# A minibinder for molybdenum cofactor biosynthesis protein 1

The target is molybdenum cofactor biosynthesis protein 1 from a ray-finned fish, possibly a single domain of it. Its site comprises a helical face and a neighbouring strand.

Target sequence: MQALIMVEPKPLSKRGRASVVDVGGKLVTHHSAVARAAVRHGEKAFKLVSQNQQAKGYALTVSQIAGILAAKQTSSLIPLCHPLTLDKVNVSLQLEESGWFAAIKATCLTSGRTGVEMEALTAASVAALTFYDMCKAVTHDIVIQELKLLSKDFQQAT

Starting binder, 84 residues: SLYERVLRLADFFEEEVEKSSDLDSNEKKALSNLAKIFRDILREKEDNDNDNDEDARRFFRKLKRLFMVFLPDSSPDKLDEFLD

Co-folded model of the target and the binder:
């Protein structure tokens, strides 16, 4: 019993194992990531949403909120993602008449030791699913397209 | 009326959003905008036909969920008082 209590699991090494948490002292970095997705919902659904300002505002705002929620809950969904505090979550949707789709962009920022790529991707994914849900009563031909990371960046705090 | 009570809850939600130190400015804008949309829908439904309070109860449940997720320090038991 006593030996089991005193043993701490060691993190994986830097050569493909988990690294020690405190590497290089107390450096803080600012991490950002931008992800995208597109929801092709077709001419009929596009026109219904875009030509009624209340419907447009509702669909875009609900999708935006869902994406923000998802970014905050990424560690509960992606098993190898650790909890982190986000400094900023921005989710935007833009209706694109050329192609009858909603263009989704999710931006996440944090100050810490890890990137926020998965938080941005999760936000874009769930915003896309939510917009799909808003349009599904109108059409069955909805496609979520091109979920991808647009950029990531970090800047060492001085 | 039930609509009026849920409208007051939407106002309270927006006030708590603005006061929060845990929400960033983009979250506050999105949540405030949603509260405004909910109020507009509720007022339209109250004016046109309120023989059935089901829409007001549905929006109450949506607002309660948003409180629990975004403003968890708000007292959930006090939210039910808006329905009395």
């Amino acid at each position: 019993m006593q030996a089991l209590i005193m043993v701490e699991p060691k993190p994986l090494s830097k050569r493909g194992r988990a690294s020690v948490v405190d590497v290089g002292g107390k450096l803080v970095t600012h991490h950002s990531a931008v992800a995208r997705a597109a929801v092709r919902h077709g001419e009929k659904a596009f026109k219904l949403v875009s030509q009624n300002q209340q419907a447009k505002g509702y669909a875009l705002t609900v999708s935006q909120i869902a994406g923000i929620l998802a970014a905050k809950q990424t560690s509960s969904l992606i098993p190898l993602c650790h909890p982190l505090t986000l400094d900023k979550v921005n989710v935007s949707l833009q209706l694109e008449e050329s192609g009858w789709f909603a263009a989704i962009k999710a931006t996440c920022l944090t100050s810490g030791r890890t990137g926020v790529e998965m938080e941005a991707l999760t936000a874009a994914s769930v915003a896309a699913l939510t917009f799909y849900d808003m349009c599904k009563a109108v059409t069955h031909d909805i496609v979520i397209q091109e979920l991808k990371l647009l950029s990531k960046d970090f800047q060492q705090a001085t | 009326s039930l609509y009026e009570r849920v409208l007051r809850l939407a106002d309270f939600f927006e006030e708590e959003v603005e006061k929060s130190s845990d929400l960033d400015s983009n979250e506050k804008k999105a949540l405030s905008n949603l509260a405004k949309i909910f109020r507009d829908i509720l007022r339209e439904k109250e004016d046109n036909d309120n023989d059935n309070d089901e829409d007001a109860r549905r929006f109450f449940r949506k607002l309660k969920r948003l409180f629990m997720v975004f403003l968890p320090d708000s007292s959930p038991d006090k939210l039910d008082e808006f329905l009395d």

The target's helical face presents Tyr58, Ile65, Ile68 and Leu69 between polar Gln54 and charged Lys72, while the strand carries Asp87, Lys88 and Val89. The binder meets the site with its second and third helices and a loop. All structures and binding outcomes described here are computed predictions, not measurements.

## 1. K62V

Predicted binding improves greatly after K62V, and the variant becomes the working design. Neither lysine nor valine at this helix 3 position keeps steady contact with the target, so the effect is probably indirect. Elsewhere, binder Phe38 and Leu66 now rest against target Tyr58 and Ile65 respectively, and binder Glu44 gains a hydrogen bond to target Gln54.

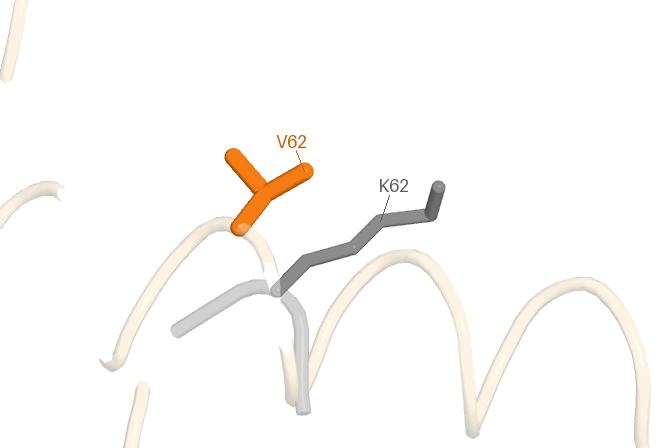
K62V, with the old side chain gray and the new one orange; target residues, blue in close-ups, are too distant to appear here. Dashes in these pictures mark polar contacts in a single prediction; the discussion ignores those that don't recur across predictions.

## 2. L31Y, I37M and L66Y

Here L31Y, I37M and L66Y are examined. Modelled binding is sharply diminished. Binder Leu31 and Leu66 originally cover target Ile65, and binder Ile37 lies against target Gly57, Tyr58 and Thr61. The variant cannot be placed reliably. Two tyrosines may crowd the space around Ile65, though no substitution is tested alone.

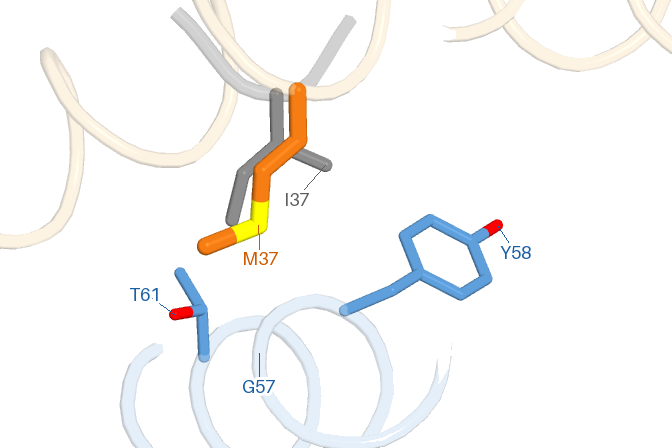
I37M beside target Gly57, Tyr58 and Thr61.

## 3. E27D, I37Q and L66A

The variant with E27D, I37Q and L66A shows a large loss in predicted affinity. Binder Glu27 forms a salt bridge with target Lys72, which aspartate, one carbon shorter, fails to keep. Binder Gln37 retains only target Gly57 as a partner, and binder Ala66 no longer reaches target Ile65. Both charge pairing and nonpolar burial appear to suffer.

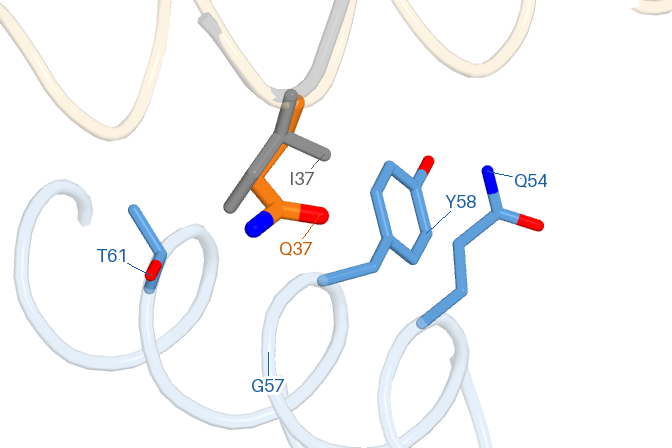
I37Q with target Gln54, Gly57, Tyr58 and Thr61.

## 4. D24N and D53I

With D24N and D53I, binding is predicted to weaken relative to the working design. The binder's loop residue Asp24 leans on target Lys88 and hydrogen-bonds to the backbone of target Val89, whereas asparagine only grazes the strand. That may explain the decline, although binder position 53, without steady contact in either form, could act indirectly.

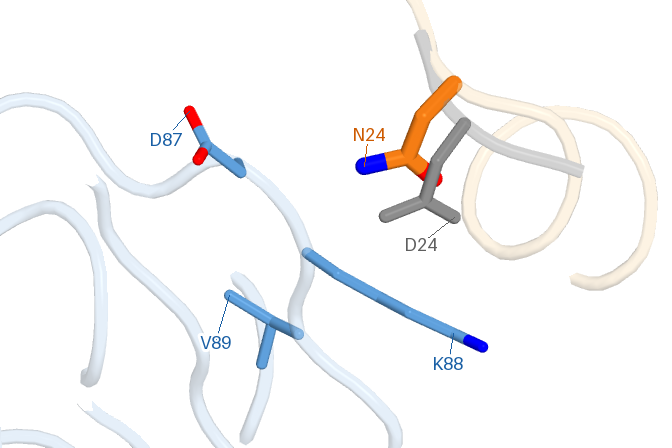
D24N near target Asp87, Lys88 and Val89.

## 5. E27I, I37H and F70L

Computed binding deteriorates severely after E27I, I37H and F70L, and no dependable arrangement of the complex emerges. Isoleucine cannot replace the salt bridge to target Lys72, histidine brings a polar ring to a packing position, and leucine offers less surface than binder Phe70, which spans target Ile68, Leu69 and Lys72. Any of these could contribute.

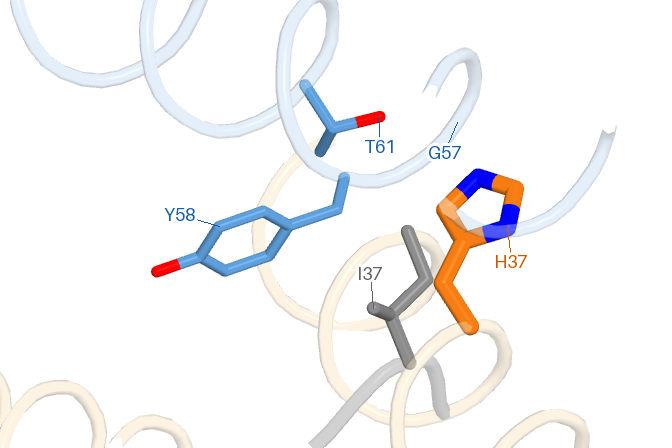
I37H alongside target Gly57, Tyr58 and Thr61.

## 6. A30P and D40S

This trial examines A30P and D40S. Predicted binding is enhanced, and both enter the working design. Binder Pro30 keeps alanine's contacts with target Gln64 and Ile65, sitting early in helix 2, where proline is more easily tolerated. Binder Ser40 hydrogen-bonds to target Gln54, which aspartate hardly reached. The gain comes despite the loss of the hydrogen bonds from binder Asp24 and Glu44.

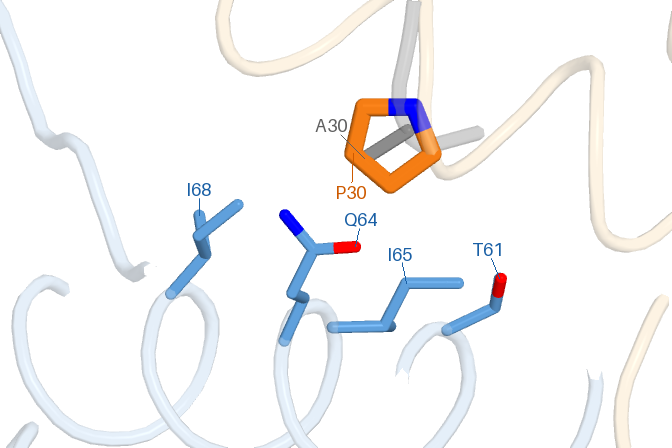
A30P with target Thr61, Gln64, Ile65 and Ile68.

## 7. F38I, I41A and E44Q

The variant with F38I, I41A and E44Q shows essentially no change in predicted affinity and is not retained. Binder positions 38 and 41 remain marginal contacts for target Tyr58 and Gln54. Binder Gln44 gains a hydrogen bond to Gln54, but packing elsewhere is both gained and lost, and the effects may cancel.

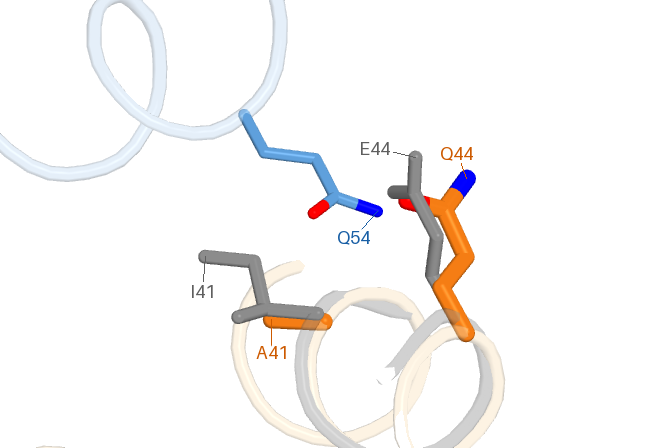
E44Q and I41A near target Gln54, with the old binder laid onto the new pose.

## 8. N26D, F38I and P76V

With N26D, F38I and P76V, modelled binding improves, and all three are carried forward. Binder Asp26 keeps asparagine's contact with target Asn90 and adds a salt bridge to target Lys88, a plausible source of the gain. Binder Ile38 and Phe59 also settle against target Tyr58, and binder Glu44 recovers its bond to target Gln54. Position 76, in the binder's fourth helix, has no steady contact before or after.

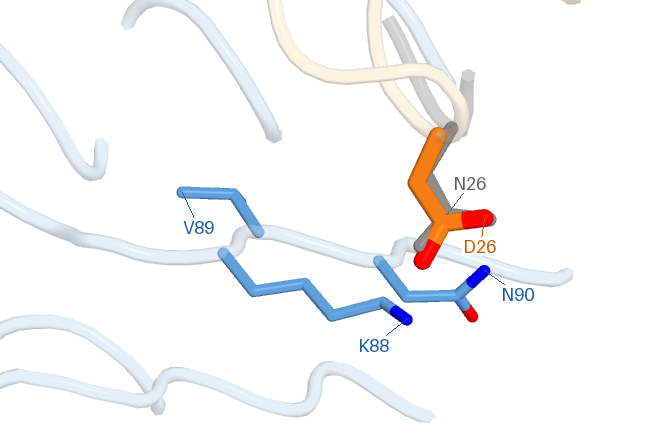
N26D beside target Lys88, Val89 and Asn90.

## 9. D26K and P30K

Predicted binding deteriorates sharply after D26K and P30K, leaving the binder's placement uncertain. Lysine at position 26 puts a like charge where aspartate paired with target Lys88, so repulsion is plausible. The other lysine replaces a compact proline against target Gln64 and may fit poorly.

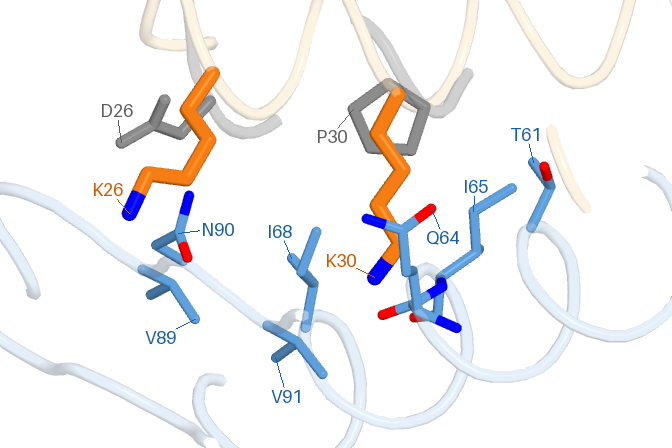
P30K and D26K, laid onto the earlier design's pose, with target residues including Gln64, Ile65 and Asn90.

## 10. E27K and F59Y

Here E27K and F59Y are examined. Computed binding is greatly diminished, with no trustworthy bound geometry. Reversing the charge of binder Glu27 probably turns attraction to target Lys72 into repulsion. The hydroxyl added to binder Phe59, which packed against target Tyr58, may also interfere.

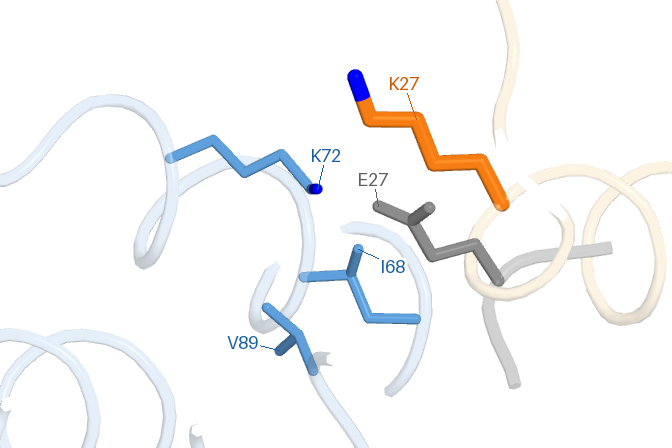
E27K with target Ile68, Lys72 and Val89.

## 11. D26E, E27Y and I37K

The variant with D26E, E27Y and I37K suffers a large loss in expected affinity and has no well-defined position on the target. Glutamate preserves the charge facing target Lys88, but tyrosine removes the one facing target Lys72. Lysine introduces a charge where isoleucine covered target Gly57 and Tyr58, which is probably costly to bury.

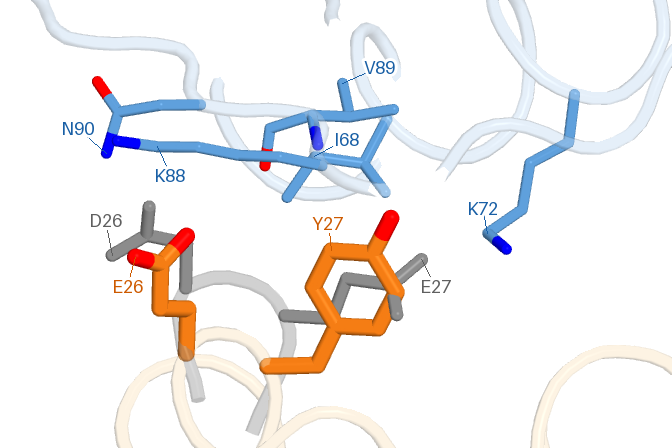
E27Y and D26E near target Ile68, Lys72, Lys88, Val89 and Asn90.

## 12. S40H, F59D and L66V

With S40H, F59D and L66V, predicted binding is much weaker than in the working design. Binder His40 still hydrogen-bonds to target Gln54, and binder Val66 still meets target Ile65. Suspicion therefore falls on F59D, which exchanges an aromatic partner for target Tyr58 for a small, charged group that scarcely reaches it.

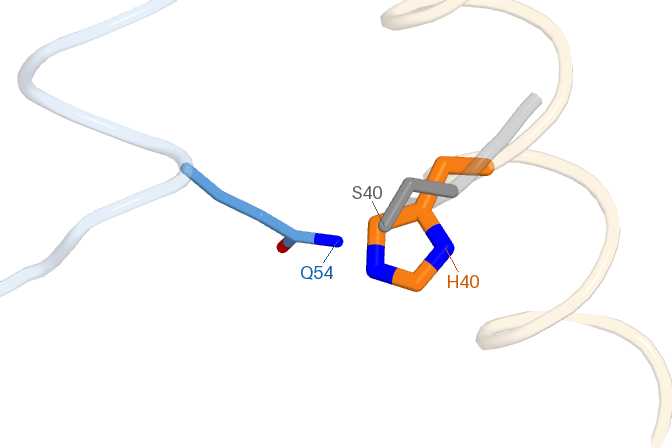
S40H beside target Gln54.

## 13. D26R and F70I

Modelled binding deteriorates after D26R and F70I. Binder Arg26 lies against target Lys88 but cannot form aspartate's salt bridge. Binder Ile70 reaches only target Leu69, whereas phenylalanine also covered Ile65 and Ile68, suggesting that a broad ring suits this nonpolar patch.

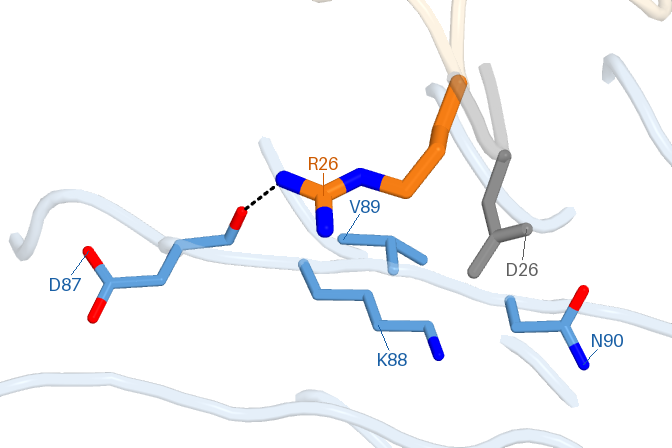
D26R with target Asp87, Lys88, Val89 and Asn90.

## 14. D24N, M68R and V69A

This trial examines D24N, M68R and V69A. Predicted binding is enhanced, and all three join the working design. Binder Asn24 hydrogen-bonds to the backbone of target Asp87, binder Ala69 preserves valine's contact with target Leu69, and binder position 68 still has no steady partner. Unlike in trial 4, the outgoing Asp24 has no backbone bond to lose, which may explain the contrast, although the accompanying substitutions also differ.

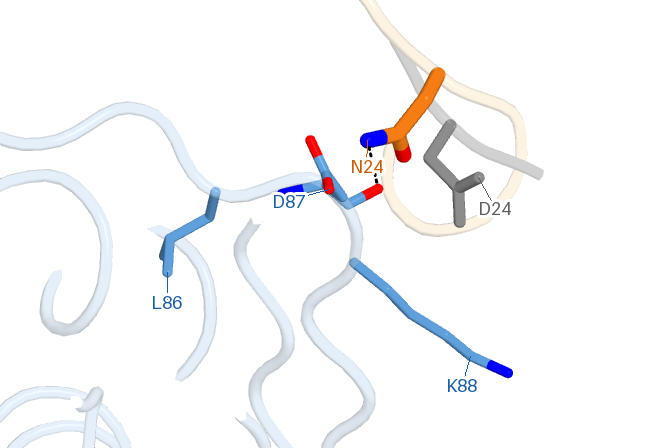
D24N near target Leu86, Asp87 and Lys88.

## 15. E44R

Variant E44R shows no appreciable change in computed affinity, so glutamate stays. Both side chains lie against target Gln54 and hydrogen-bond to it. A neutral amide can donate or accept such bonds, which probably explains its tolerance of either charge.

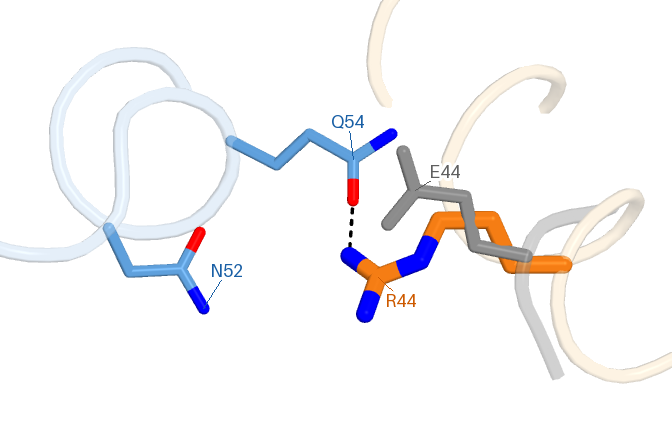
E44R with target Asn52 and Gln54.

## 16. F59V and A69L

With F59V and A69L, binding is predicted to weaken greatly. Binder Val59 loses phenylalanine's contact with target Tyr58. The new leucine still touches target Leu69, but binder Pro30 and Leu66 leave target Ile65, and binder Phe70 leaves target Ile68. The missing ring, the added bulk or both may loosen the fit.

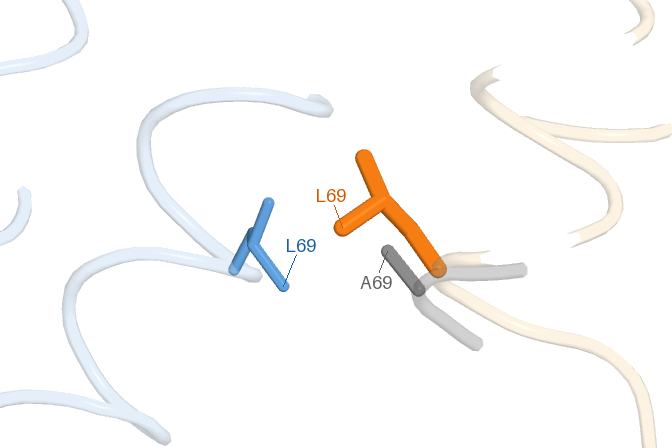
Binder substitution A69L beside target Leu69.

## 17. E27Q and I41V

Predicted binding deteriorates after E27Q and I41V. Binder Gln27 touches target Ile68 but forfeits the salt bridge to target Lys72, while binder Val41 keeps isoleucine's contact with target Gln54. Since glutamine resembles glutamate in shape, the charge appears to matter, though some packing on target Tyr58 and Ile65 also disappears.

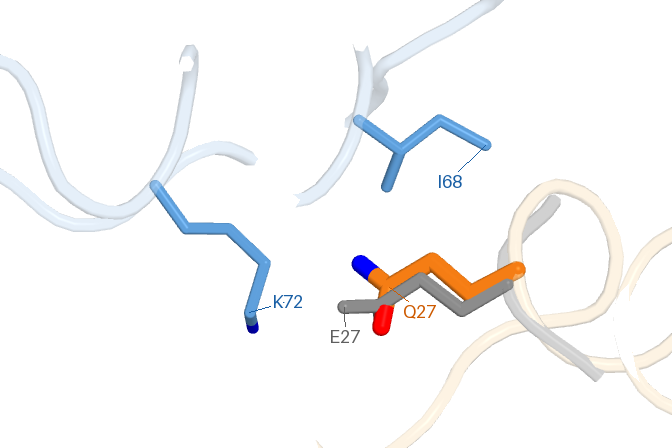
E27Q with target Ile68 and Lys72.

## 18. N24F, L31M and L66V

Here N24F, L31M and L66V are examined. Modelled binding is essentially unaffected, and the working design stands. Binder Phe24 gives up the backbone bond to target Asp87, and binder Asn33 loses a hydrogen bond to target Thr61. Binder Met31 only brushes target Ile65, although Val66 maintains contact. These losses do not explain the unchanged outcome.

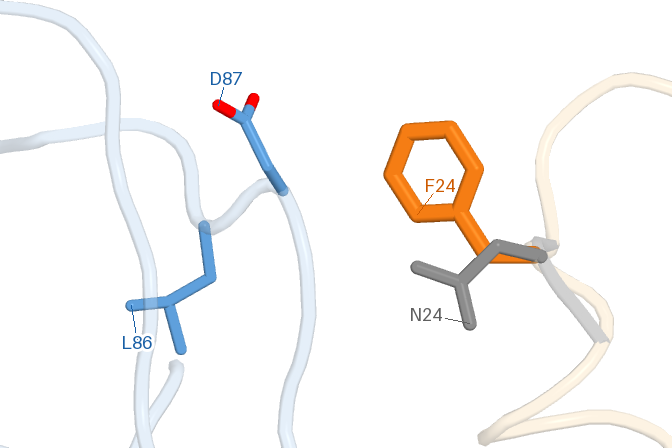
N24F near target Leu86 and Asp87.

## What the target asks of a binder

The best design is that of trial 14, predicted to bind far better than the start. It carries D24N, N26D, A30P, F38I, D40S, K62V, M68R, V69A and P76V.

Final sequence: SLYERVLRLADFFEEEVEKSSDLNSDEKKPLSNLAKIIRSILREKEDNDNDNDEDARRFFRVLKRLFRAFLPDSSVDKLDEFLD

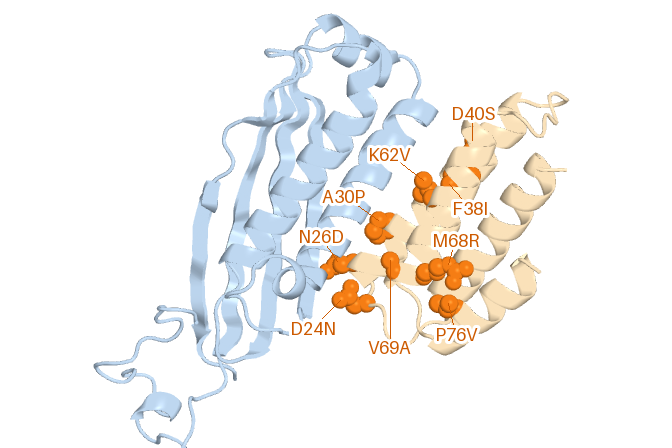
The final complex, with the target pale blue, the binder pale orange and side chains that differ from the start as orange spheres.

The predictions favor a closely fitted nonpolar centre. Binder Leu34, Ile37, Ile38 and Phe59 surround target Tyr58, while binder Pro30, Leu31, Leu34, Leu66 and Phe70 gather around target Ile65. Phenylalanine appears preferable at binder positions 59 and 70, isoleucine at 37, a medium aliphatic residue at 66 and a small one at 69. Away from direct contact, valine at binder position 62 gives the only gain traced to a single substitution.

At the edges, the predictions favor acids facing the target's lysines: binder Glu27 for Lys72 and Asp26 for Lys88. Target Gln54 suits hydrogen-bonding partners at binder positions 40 and 44, with either charge tolerated at 44. The preference at binder position 24 seems to depend on context.

The predictions argue against positive charge at binder positions 26 and 27, and against polar or oversized replacements in the nonpolar centre. Every variant that replaces binder Glu27, Ile37, Phe59 or Phe70 fares worse, but each carries other substitutions too, so the importance of these individual residues remains an inference.